The target was a DUF4176 domain-containing protein from Erysipelotrichales.

Target sequence: MLKEGTMVYFLMNGYVMSGQIMNVEGNEKEYTFSIEGYSGCEGPHVIYSNQIHYTVFLSQQEAEKYKDNPQMYLAAYC

Starting antibody Fv, with the heavy (H:) and light (L:) chains each numbered sequentially: VH: EVQLQQSGPELVKPGASVKMSCKASGYTSDLYRMNWVKQSHGKSLEWIGRIETIDDDTFYNQKFKGKATLTVDKSSRTAHMELRSLTSADSALYFCVRADAPDGLAMQYWGQGTTVTVSS VL: DILLTQSPAILSVSPGERVSFSCRASQSVRKFLHWYQQRTNGSPRLVIKYASTLESGIPSRFSGSGSGTDFTLSINSVESEDIADYYCQQSLKTPITFGGGTKLEIK

Predicted complex (target, then binder):
């Protein structure tokens, strides 16, 4: 389970972006969170923990692998 | 591209355990999820659980906790599912289903299925 | 658990007709809904992922639409090879769940 304040990385328009997670809710295996300052969706974007490593990443290097793949952009999943 | 070969059919007595295998061949990602799915009488599909290859973490459908155990041997590209304390209700077709990055939330690659028949 | 309700149970159409399959979720699954084709004696095959994205190798006559709770799979001109059972599946929450399926028949 990621702690509040953990830095995560995501793709937006071909660029790697980052932000701290907040509003962590759920249990150690299945939880939700949001990313502070994320504006890629209209309204709040609640992210599910099963998106980690697929649309939200734990390092810049991990995210860079997919920057040319629009299917991996976080806004595709609002 | 990825092909999944499952082990052959199993005919077993009630109370026994079976351990089936699912081996990947072809080009494959190092980041994937291996799911297992039960199909009874060609009816609805039931998700048993998955194993995450990034950290070997497992997620089980509550119905199958204590029934199924999922493991993966990354060096041989082989996943296993063990079913224990078998009853006639466990007679079914069991699929391994692989989801490779970037499509880790979709079930892309299906094995041919392993039939389990529990008879007494 | 998120319940997926597919209707109707059976669709019977003539070759060349358009057909639509319905899947309704008991709560929003956003776009985390996928469609599978299973021919008799075959394994399921991914057709549409993430509500509307066509899987590689699937004919362009297949399409998907929807978001939230109401989803549609369409075949714009049915061919005999499309005879199969079709299932929807959500991947938003565990347990991962499937719809009960819709059988496509050609009359």
């Amino acid at each position: 389970m990621l702690k509040e304040g953990t830095m995560v990385y995501f793709l937006m328009n071909g660029y790697v972006m980052s932000g701290q997670i907040m509003n962590v809710e759920g249990n150690e295996k299945e939880y939700t969170f949001s990313i502070e300052g994320y504006s890629g969706c209209e309204g709040p974007h609640v992210i599910y923990s099963n998106q980690i490593h697929y649309t939200v990443f734990l390092s810049q290097q991990e995210a860079e692998k997919y920057k040319d793949n629009p299917q991996m952009y976080l806004a595709a999943y609002c | 591209e990825v092909q999944l070969q499952q082990s052959g059919p199993e005919l077993v007595k009630p109370g026994a355990s079976v351990k089936m295998s699912c081996k990947a061949s072809g080009y494959t990602s190092d980041l994937y999820r291996m799911n297992w799915v039960k199909q009874s009488h060609g009816k609805s599909l039931e998700w048993i659980g998955r194993i995450e290859t990034i950290d070997d973490d497992t997620f089980y459908n509550q119905k199958f906790k204590g029934k199924a155990t999922l493991t993966v041997d990354k060096s041989s590209r082989t996943a296993h599912m063990e079913l224990r304390s078998l009853t006639s209700a466990d007679s079914a077709l069991y699929f391994c289903v692989r989801a490779d990055a970037p499509d880790g939330l979709a079930m892309q690659y299906w094995g041919q299925g392993t039939t389990v028949t529990v008879s007494s | 658990d998120i319940l997926l309700t597919q209707s109707p149970a059976i669709l019977s159409v003539s070759p060349g007709e358009r057909v639509s399959f319905s899947c309704r979720a008991s709560q929003s699954v956003r776009k985390f809904l996928h469609w599978y084709q299973q021919r008799t004696n075959g394994s399921p095959r991914l057709v549409i992922k993430y509500a509307s994205t066509l899987e590689s190798g699937i004919p362009s006559r297949f399409s998907g639409s929807g978001s939230g709770t109401d989803f549609t799979l369409s075949i714009n001109s049915v061919e005999s090879e499309d005879i199969a059972d079709y299932y929807c599946q959500q991947s938003l929450k565990t347990p991962i769940t499937f719809g009960g399926g819709t059988k496509l028949e050609i009359k």

All structures and binding effects described here were predicted by computation rather than measured.

## Variant 1

In the H:Y32F, H:G104M and L:Y50D variant, predicted recognition of the target was poorer than in the parent, the starting design. In CDR-L2, L:Tyr50 had rested against target Tyr77; aspartate kept that contact and hydrogen-bonded to target Tyr54 and Tyr77. Neither new heavy-chain residue engaged appreciably, while H:Arg33 and H:Ala101 lost their packing against target Tyr54. The new polar bonds may not have repaid that loss.

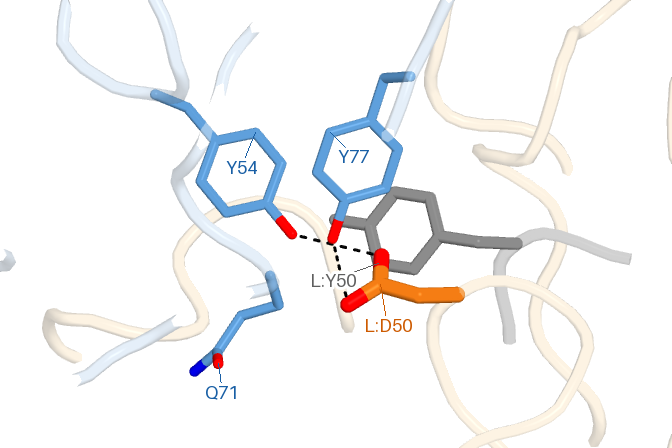
L:Y50D near target Tyr54, Gln71 and Tyr77, with the old side chain gray, the new one orange and target residues blue. In every panel, a dashed line is a polar contact in that particular model; the discussion ignores those that don't recur across predictions.

## Variant 2

With H:Y32R, H:G104R and L:F32L, the binder was predicted to hold the target far less firmly, and no reliable complex emerged. H:Tyr32 and H:Gly104 had only grazed target Tyr54, whereas L:Phe32 in CDR-L1 had lain against target Gln51 and Tyr77. Crowding by the arginines or loss of the aromatic ring could have been responsible.

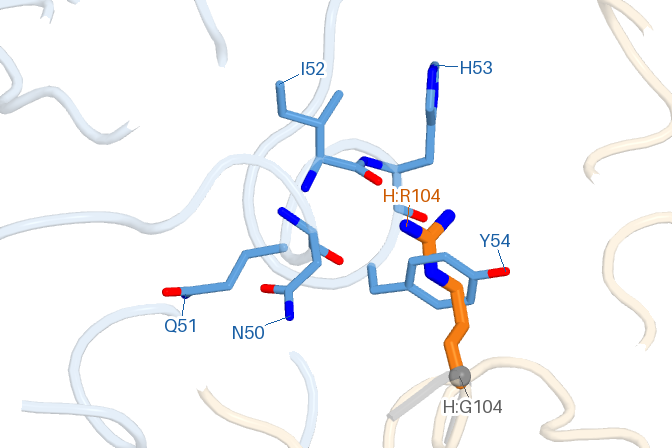
H:G104R laid onto the parent's pose, near target Asn50, His53 and Tyr54.

## Variant 3

L:T94M with L:I96T, both in CDR-L3, improved predicted binding. Methionine gave up the threonine's side-chain hydrogen bond to target Glu30 but kept the backbone bond and packing. L:96 made no lasting target contact as either residue. Elsewhere, H:Arg33 gained a hydrogen bond to target Asn50, and H:Leu105 settled against target Gln51 and Tyr54, suggesting an indirect benefit. This variant became the parent.

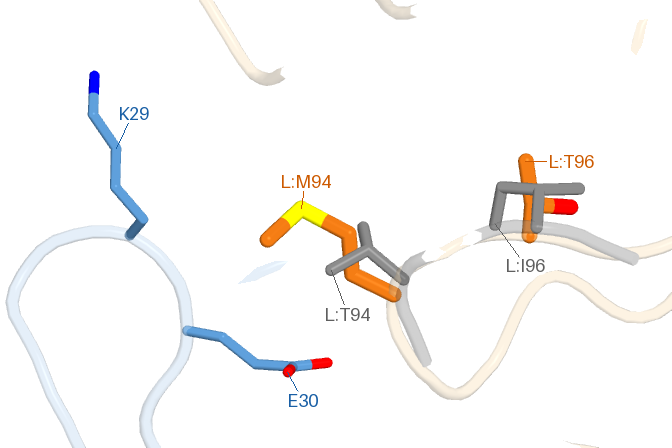
L:T94M and L:I96T near target Lys29 and Glu30.

## Variant 4

Our model suggested that H:A101G with the reversion L:M94T greatly hindered recognition of the target. In CDR-H3, H:Ala101 had sat against target Tyr54, whereas glycine only skimmed target Tyr54, Tyr66 and Met72. L:Thr94 kept the backbone bond to target Glu30 and hydrogen-bonded to target Asn50, but neighboring CDR-H3 contacts were lost. Removing the alanine's methyl group may have cost packing and loosened the loop.

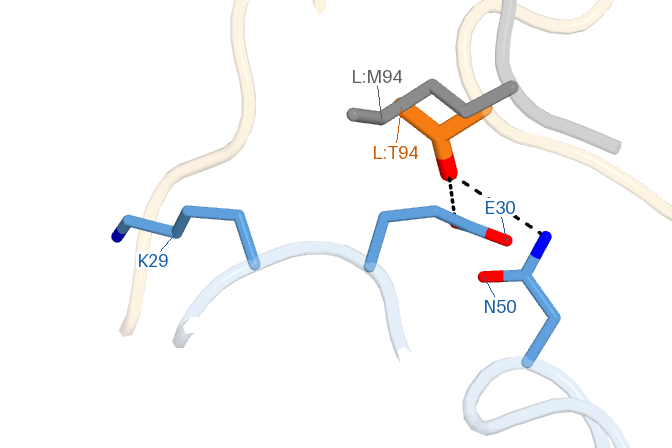
L:M94T near target Lys29, Glu30 and Asn50.

## Variant 5

The complex between the target and the L:R30G, L:M94T variant was predicted to be less tight than the parent's. In CDR-L1, L:Arg30 had hydrogen-bonded to target Gln51 and the Val46 backbone, and leaned on target Cys78. Glycine, lacking a side chain, merely brushed target Tyr77. L:Thr94 touched target Glu30 without the backbone bond. Both losses plausibly contributed.

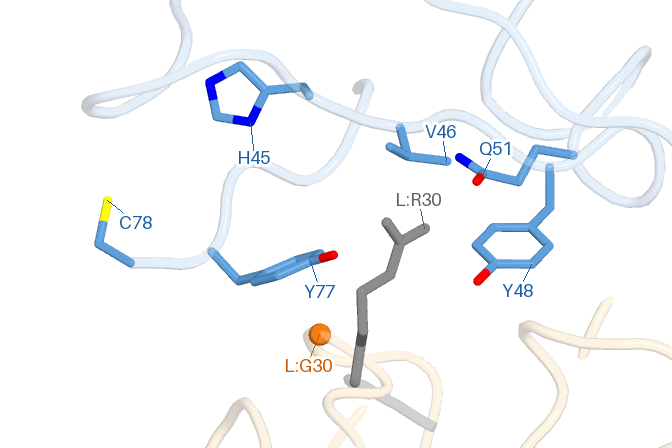
L:R30G near target Val46, Gln51, Tyr77 and Cys78.

## Variant 6

In the H:A101P, L:R30N and L:M94T variant, predicted recognition was far poorer than in the parent. L:Asn30 contacted target Tyr77 and hydrogen-bonded to the backbone there and at Cys78, while L:Thr94 kept its backbone bond to target Glu30. Proline moved the H:101 contact from target Tyr54 to Tyr66. These contacts did not explain so large a drop, though proline may have strained CDR-H3.

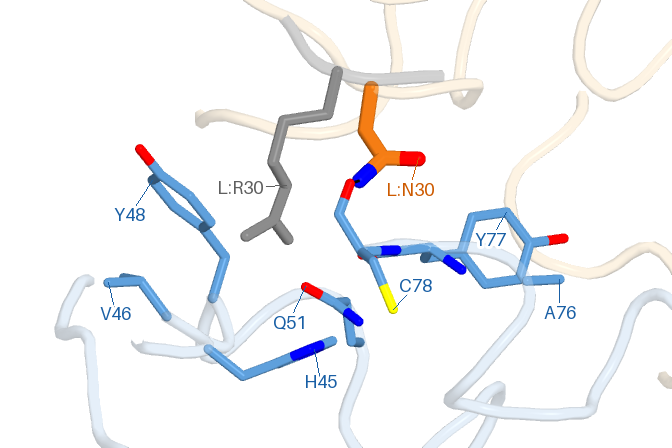
L:R30N near target Val46, Gln51, Tyr77 and Cys78.

## Variant 7

With H:T53N, L:R30L and L:M94T, the binder held the target more firmly in the prediction. L:Leu30 traded the arginine's hydrogen bonds for packing against target Tyr77, a ring well suited to a nonpolar partner. L:Thr94 bonded to target Glu30 through both backbone and side chain. H:53, in CDR-H2, had no persistent target contact before or after.

Leucine seemed a plausible contributor, though no mutation was isolated. The result also suggested that L:M94T alone had not caused the earlier declines. This variant became the parent, retaining L:I96T.

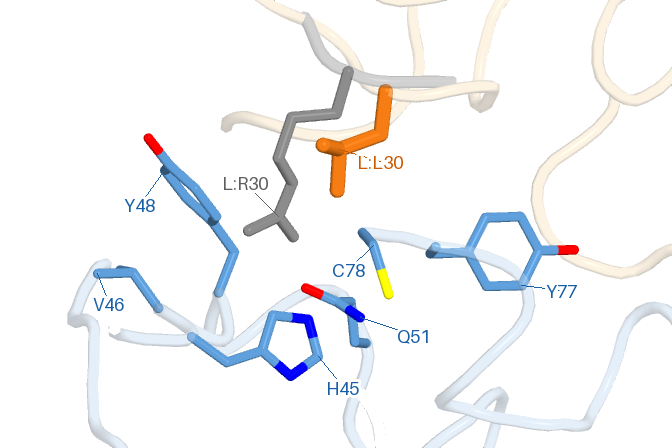
L:R30L near target Val46, Gln51, Tyr77 and Cys78.

## Variant 8

H:P102R, H:L105T and L:T94R together sharply weakened predicted binding, leaving the binder without a credible placement. H:Pro102 had nestled against target Asn69, Gln71 and Met72, H:Leu105 had covered target Tyr54, and L:Thr94 had bonded to target Glu30. Long, charged arginines and a smaller, polar threonine probably fitted these sites poorly.

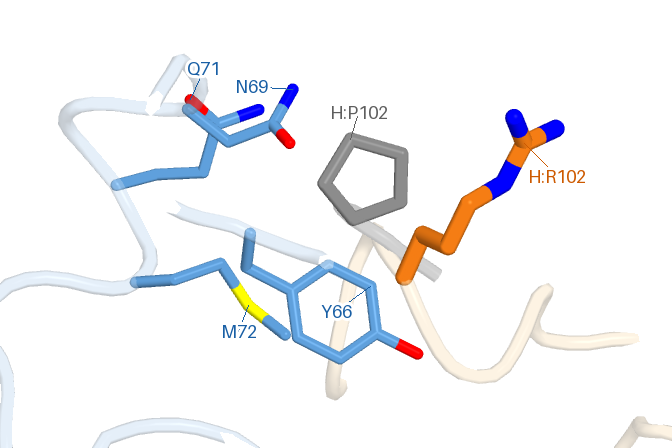
H:P102R laid onto the parent's pose, near target Asn69, Gln71 and Met72.

## Variant 9

Our model suggested that H:P102V, H:L105F and L:Y50N strongly hindered recognition. H:Val102 met target Tyr66 instead of the proline's partners, while H:Phe105 stayed on target Tyr54. L:Asn50 remained against target Tyr77 and hydrogen-bonded to target Tyr54 and Gln71. The binder shifted, and H:Leu31 and H:Arg33 lost contact with target Tyr54, perhaps because the proline had helped set the loop's shape.

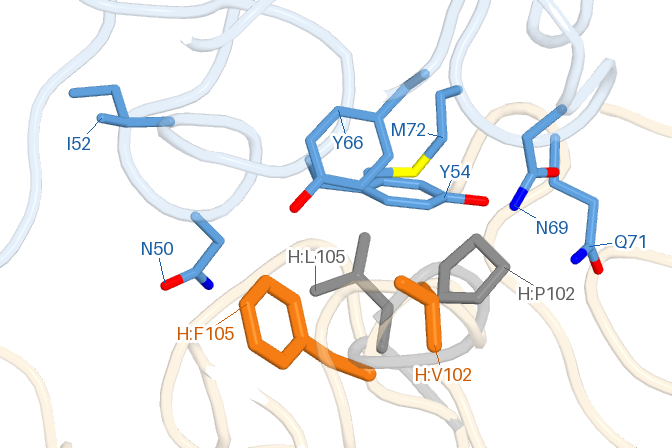
H:P102V and H:L105F near target Tyr54, Tyr66, Asn69, Gln71 and Met72.

## Variant 10

The modelled complex with the H:L31N, H:A101S and L:F32L variant was far less tight than the parent's. In CDR-H1, H:Leu31 had spanned target His53, Tyr54 and Tyr66; asparagine hydrogen-bonded to the first two but lost Tyr66. H:Ser101 kept the alanine's contact with target Tyr66. L:Leu32 retained target Tyr77 but no longer reached Gln51 or Thr55. Reduced nonpolar coverage probably outweighed the added hydrogen bonds.

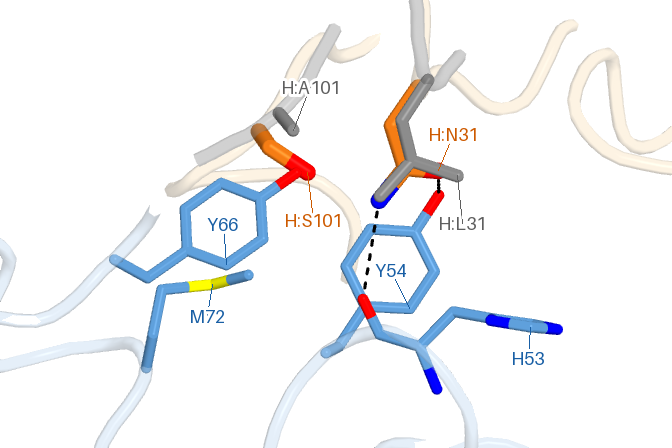
H:L31N and H:A101S near target His53, Tyr54 and Tyr66.

## Variant 11

In the H:D103E and H:L105R variant, predicted recognition was much poorer than in the parent. Glutamate, one carbon longer than aspartate, lost the hydrogen bond to target Gln71. H:Arg105 abandoned target Tyr54 and bonded to target Asn50, while H:Arg33 and H:Arg50 each lost a bond to that residue. The new arginine may have competed with them.

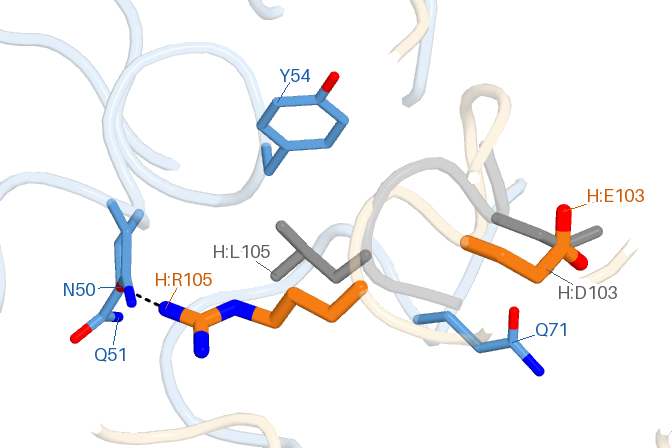
H:L105R and H:D103E near target Asn50, Tyr54 and Gln71.

## Variant 12

With H:L31K and H:P102E, the binder was expected to hold the target far less firmly, and its position could not be established. Both mutations put charges where nonpolar residues had fitted: H:Leu31 against the target's aromatic patch and H:Pro102 beside target Met72. Burying those charges would probably have been costly.

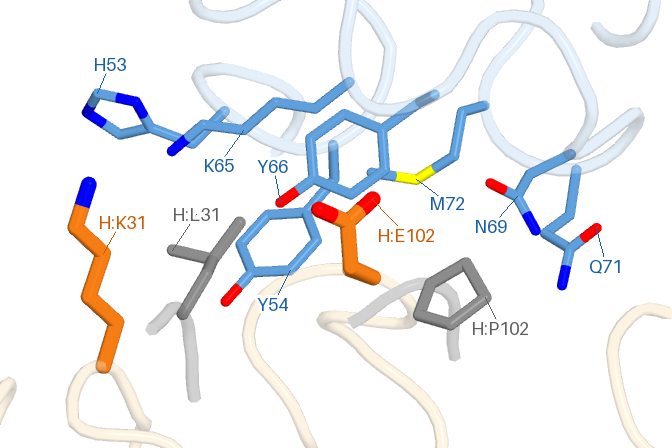
H:P102E and H:L31K laid onto the parent's pose, near target His53, Tyr54, Tyr66 and Met72.

## Variant 13

H:Y32L with L:F32I greatly weakened predicted binding and gave no dependable structure. H:Tyr32 had been marginal to the interface, but L:Phe32 had stretched across target Gln51, Thr55 and Tyr77. A branched side chain may not substitute for that flat ring, consistent with both L:F32L variants, although H:Tyr32 could also have supported its own loop.

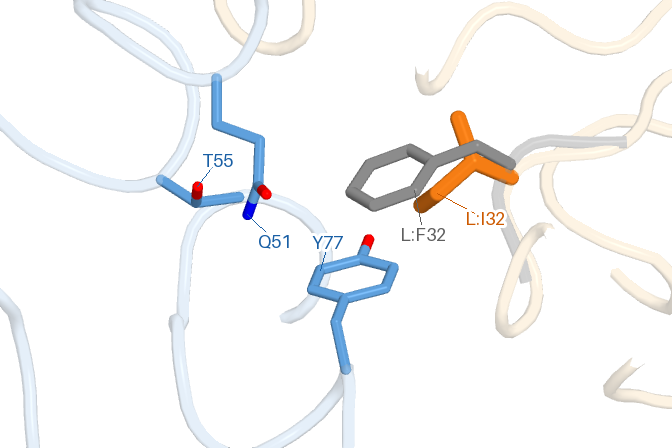
L:F32I laid onto the parent's pose, near target Gln51, Thr55 and Tyr77.

## Variant 14

Our model suggested that H:I54H with H:L105Y hindered recognition. In CDR-H2, H:His54 kept the isoleucine's contact with target His53 and added a hydrogen bond. H:Tyr105 stayed against target Tyr54, reached Gln51 and bonded to the Asn50 backbone. However, H:Arg33 and H:Arg50 each lost a bond to target Asn50, so the larger side chain may have disturbed an existing network.

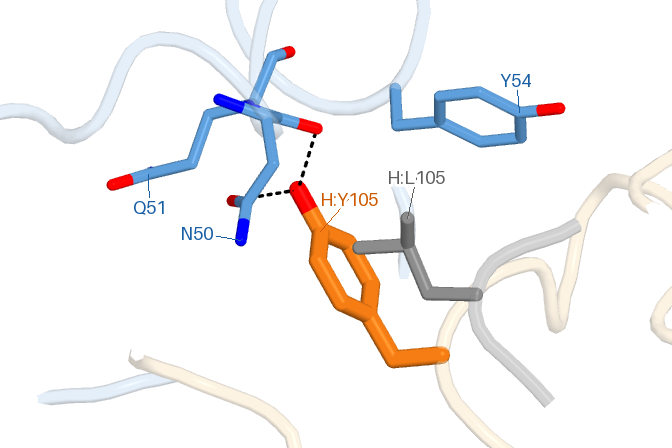
H:L105Y near target Asn50, Gln51 and Tyr54.

## Variant 15

The complex with the H:E52I and H:G104T variant was predicted to be much less tight than the parent's, and its geometry remained uncertain. H:Glu52 in CDR-H2 and H:Gly104 in CDR-H3 had made only glancing contact with target Tyr54, so lost contacts explained little. As in variants 1 and 2, a side chain at H:104 may have restricted or crowded the loop.

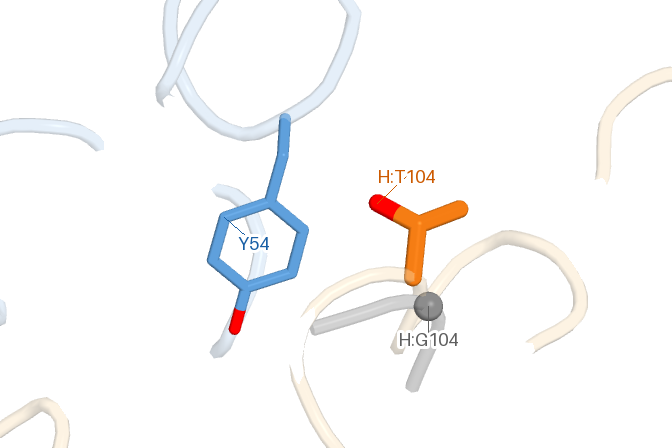
H:G104T near target Tyr54.

## Final design

Variant 7 was the best overall, differing from the start by H:T53N, L:R30L and L:I96T. Its predicted binding was far better than the starting design's, and its interface was modelled with confidence.

Final sequences: VH: EVQLQQSGPELVKPGASVKMSCKASGYTSDLYRMNWVKQSHGKSLEWIGRIENIDDDTFYNQKFKGKATLTVDKSSRTAHMELRSLTSADSALYFCVRADAPDGLAMQYWGQGTTVTVSS VL: DILLTQSPAILSVSPGERVSFSCRASQSVLKFLHWYQQRTNGSPRLVIKYASTLESGIPSRFSGSGSGTDFTLSINSVESEDIADYYCQQSLKTPTTFGGGTKLEIK

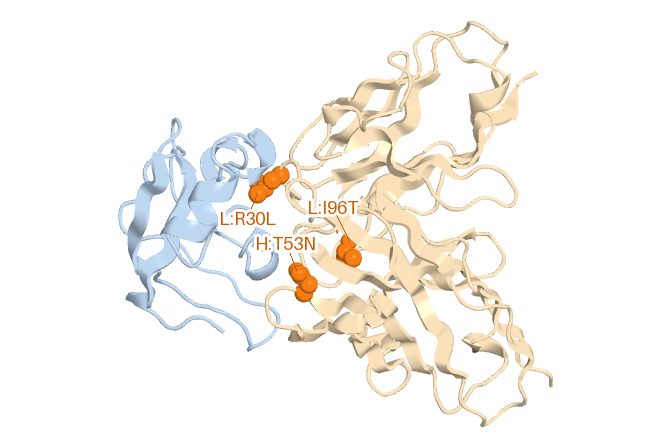
The final complex, with the target pale blue, the binder pale orange and side chains that differ from the start as orange spheres.

The predictions favored nonpolar coverage of the target's tyrosines: H:Leu31, H:Leu105 and the small H:Ala101 against Tyr54 and Tyr66, and L:Leu30 with aromatic L:Phe32 and L:Tyr50 against Tyr77. Compact, rigid H:Pro102 suited the surface around target Met72.

The favored polar anchors were H:Arg33, H:Arg50 and the L:Ser91 backbone at target Asn50, the short H:Asp103 at target Gln71, and a salt bridge from H:Asp57 to target Lys29. Target Glu30 accepted either threonine or methionine at L:94.

Because mutations always came in groups, individual preferences remained inferences. The predictions argued against charges at H:31, H:102 and H:105, smaller residues at L:32 and L:50, replacing H:Ala101 or H:Gly104, and adding hydrogen bonds at the expense of tyrosine packing or the network around target Asn50.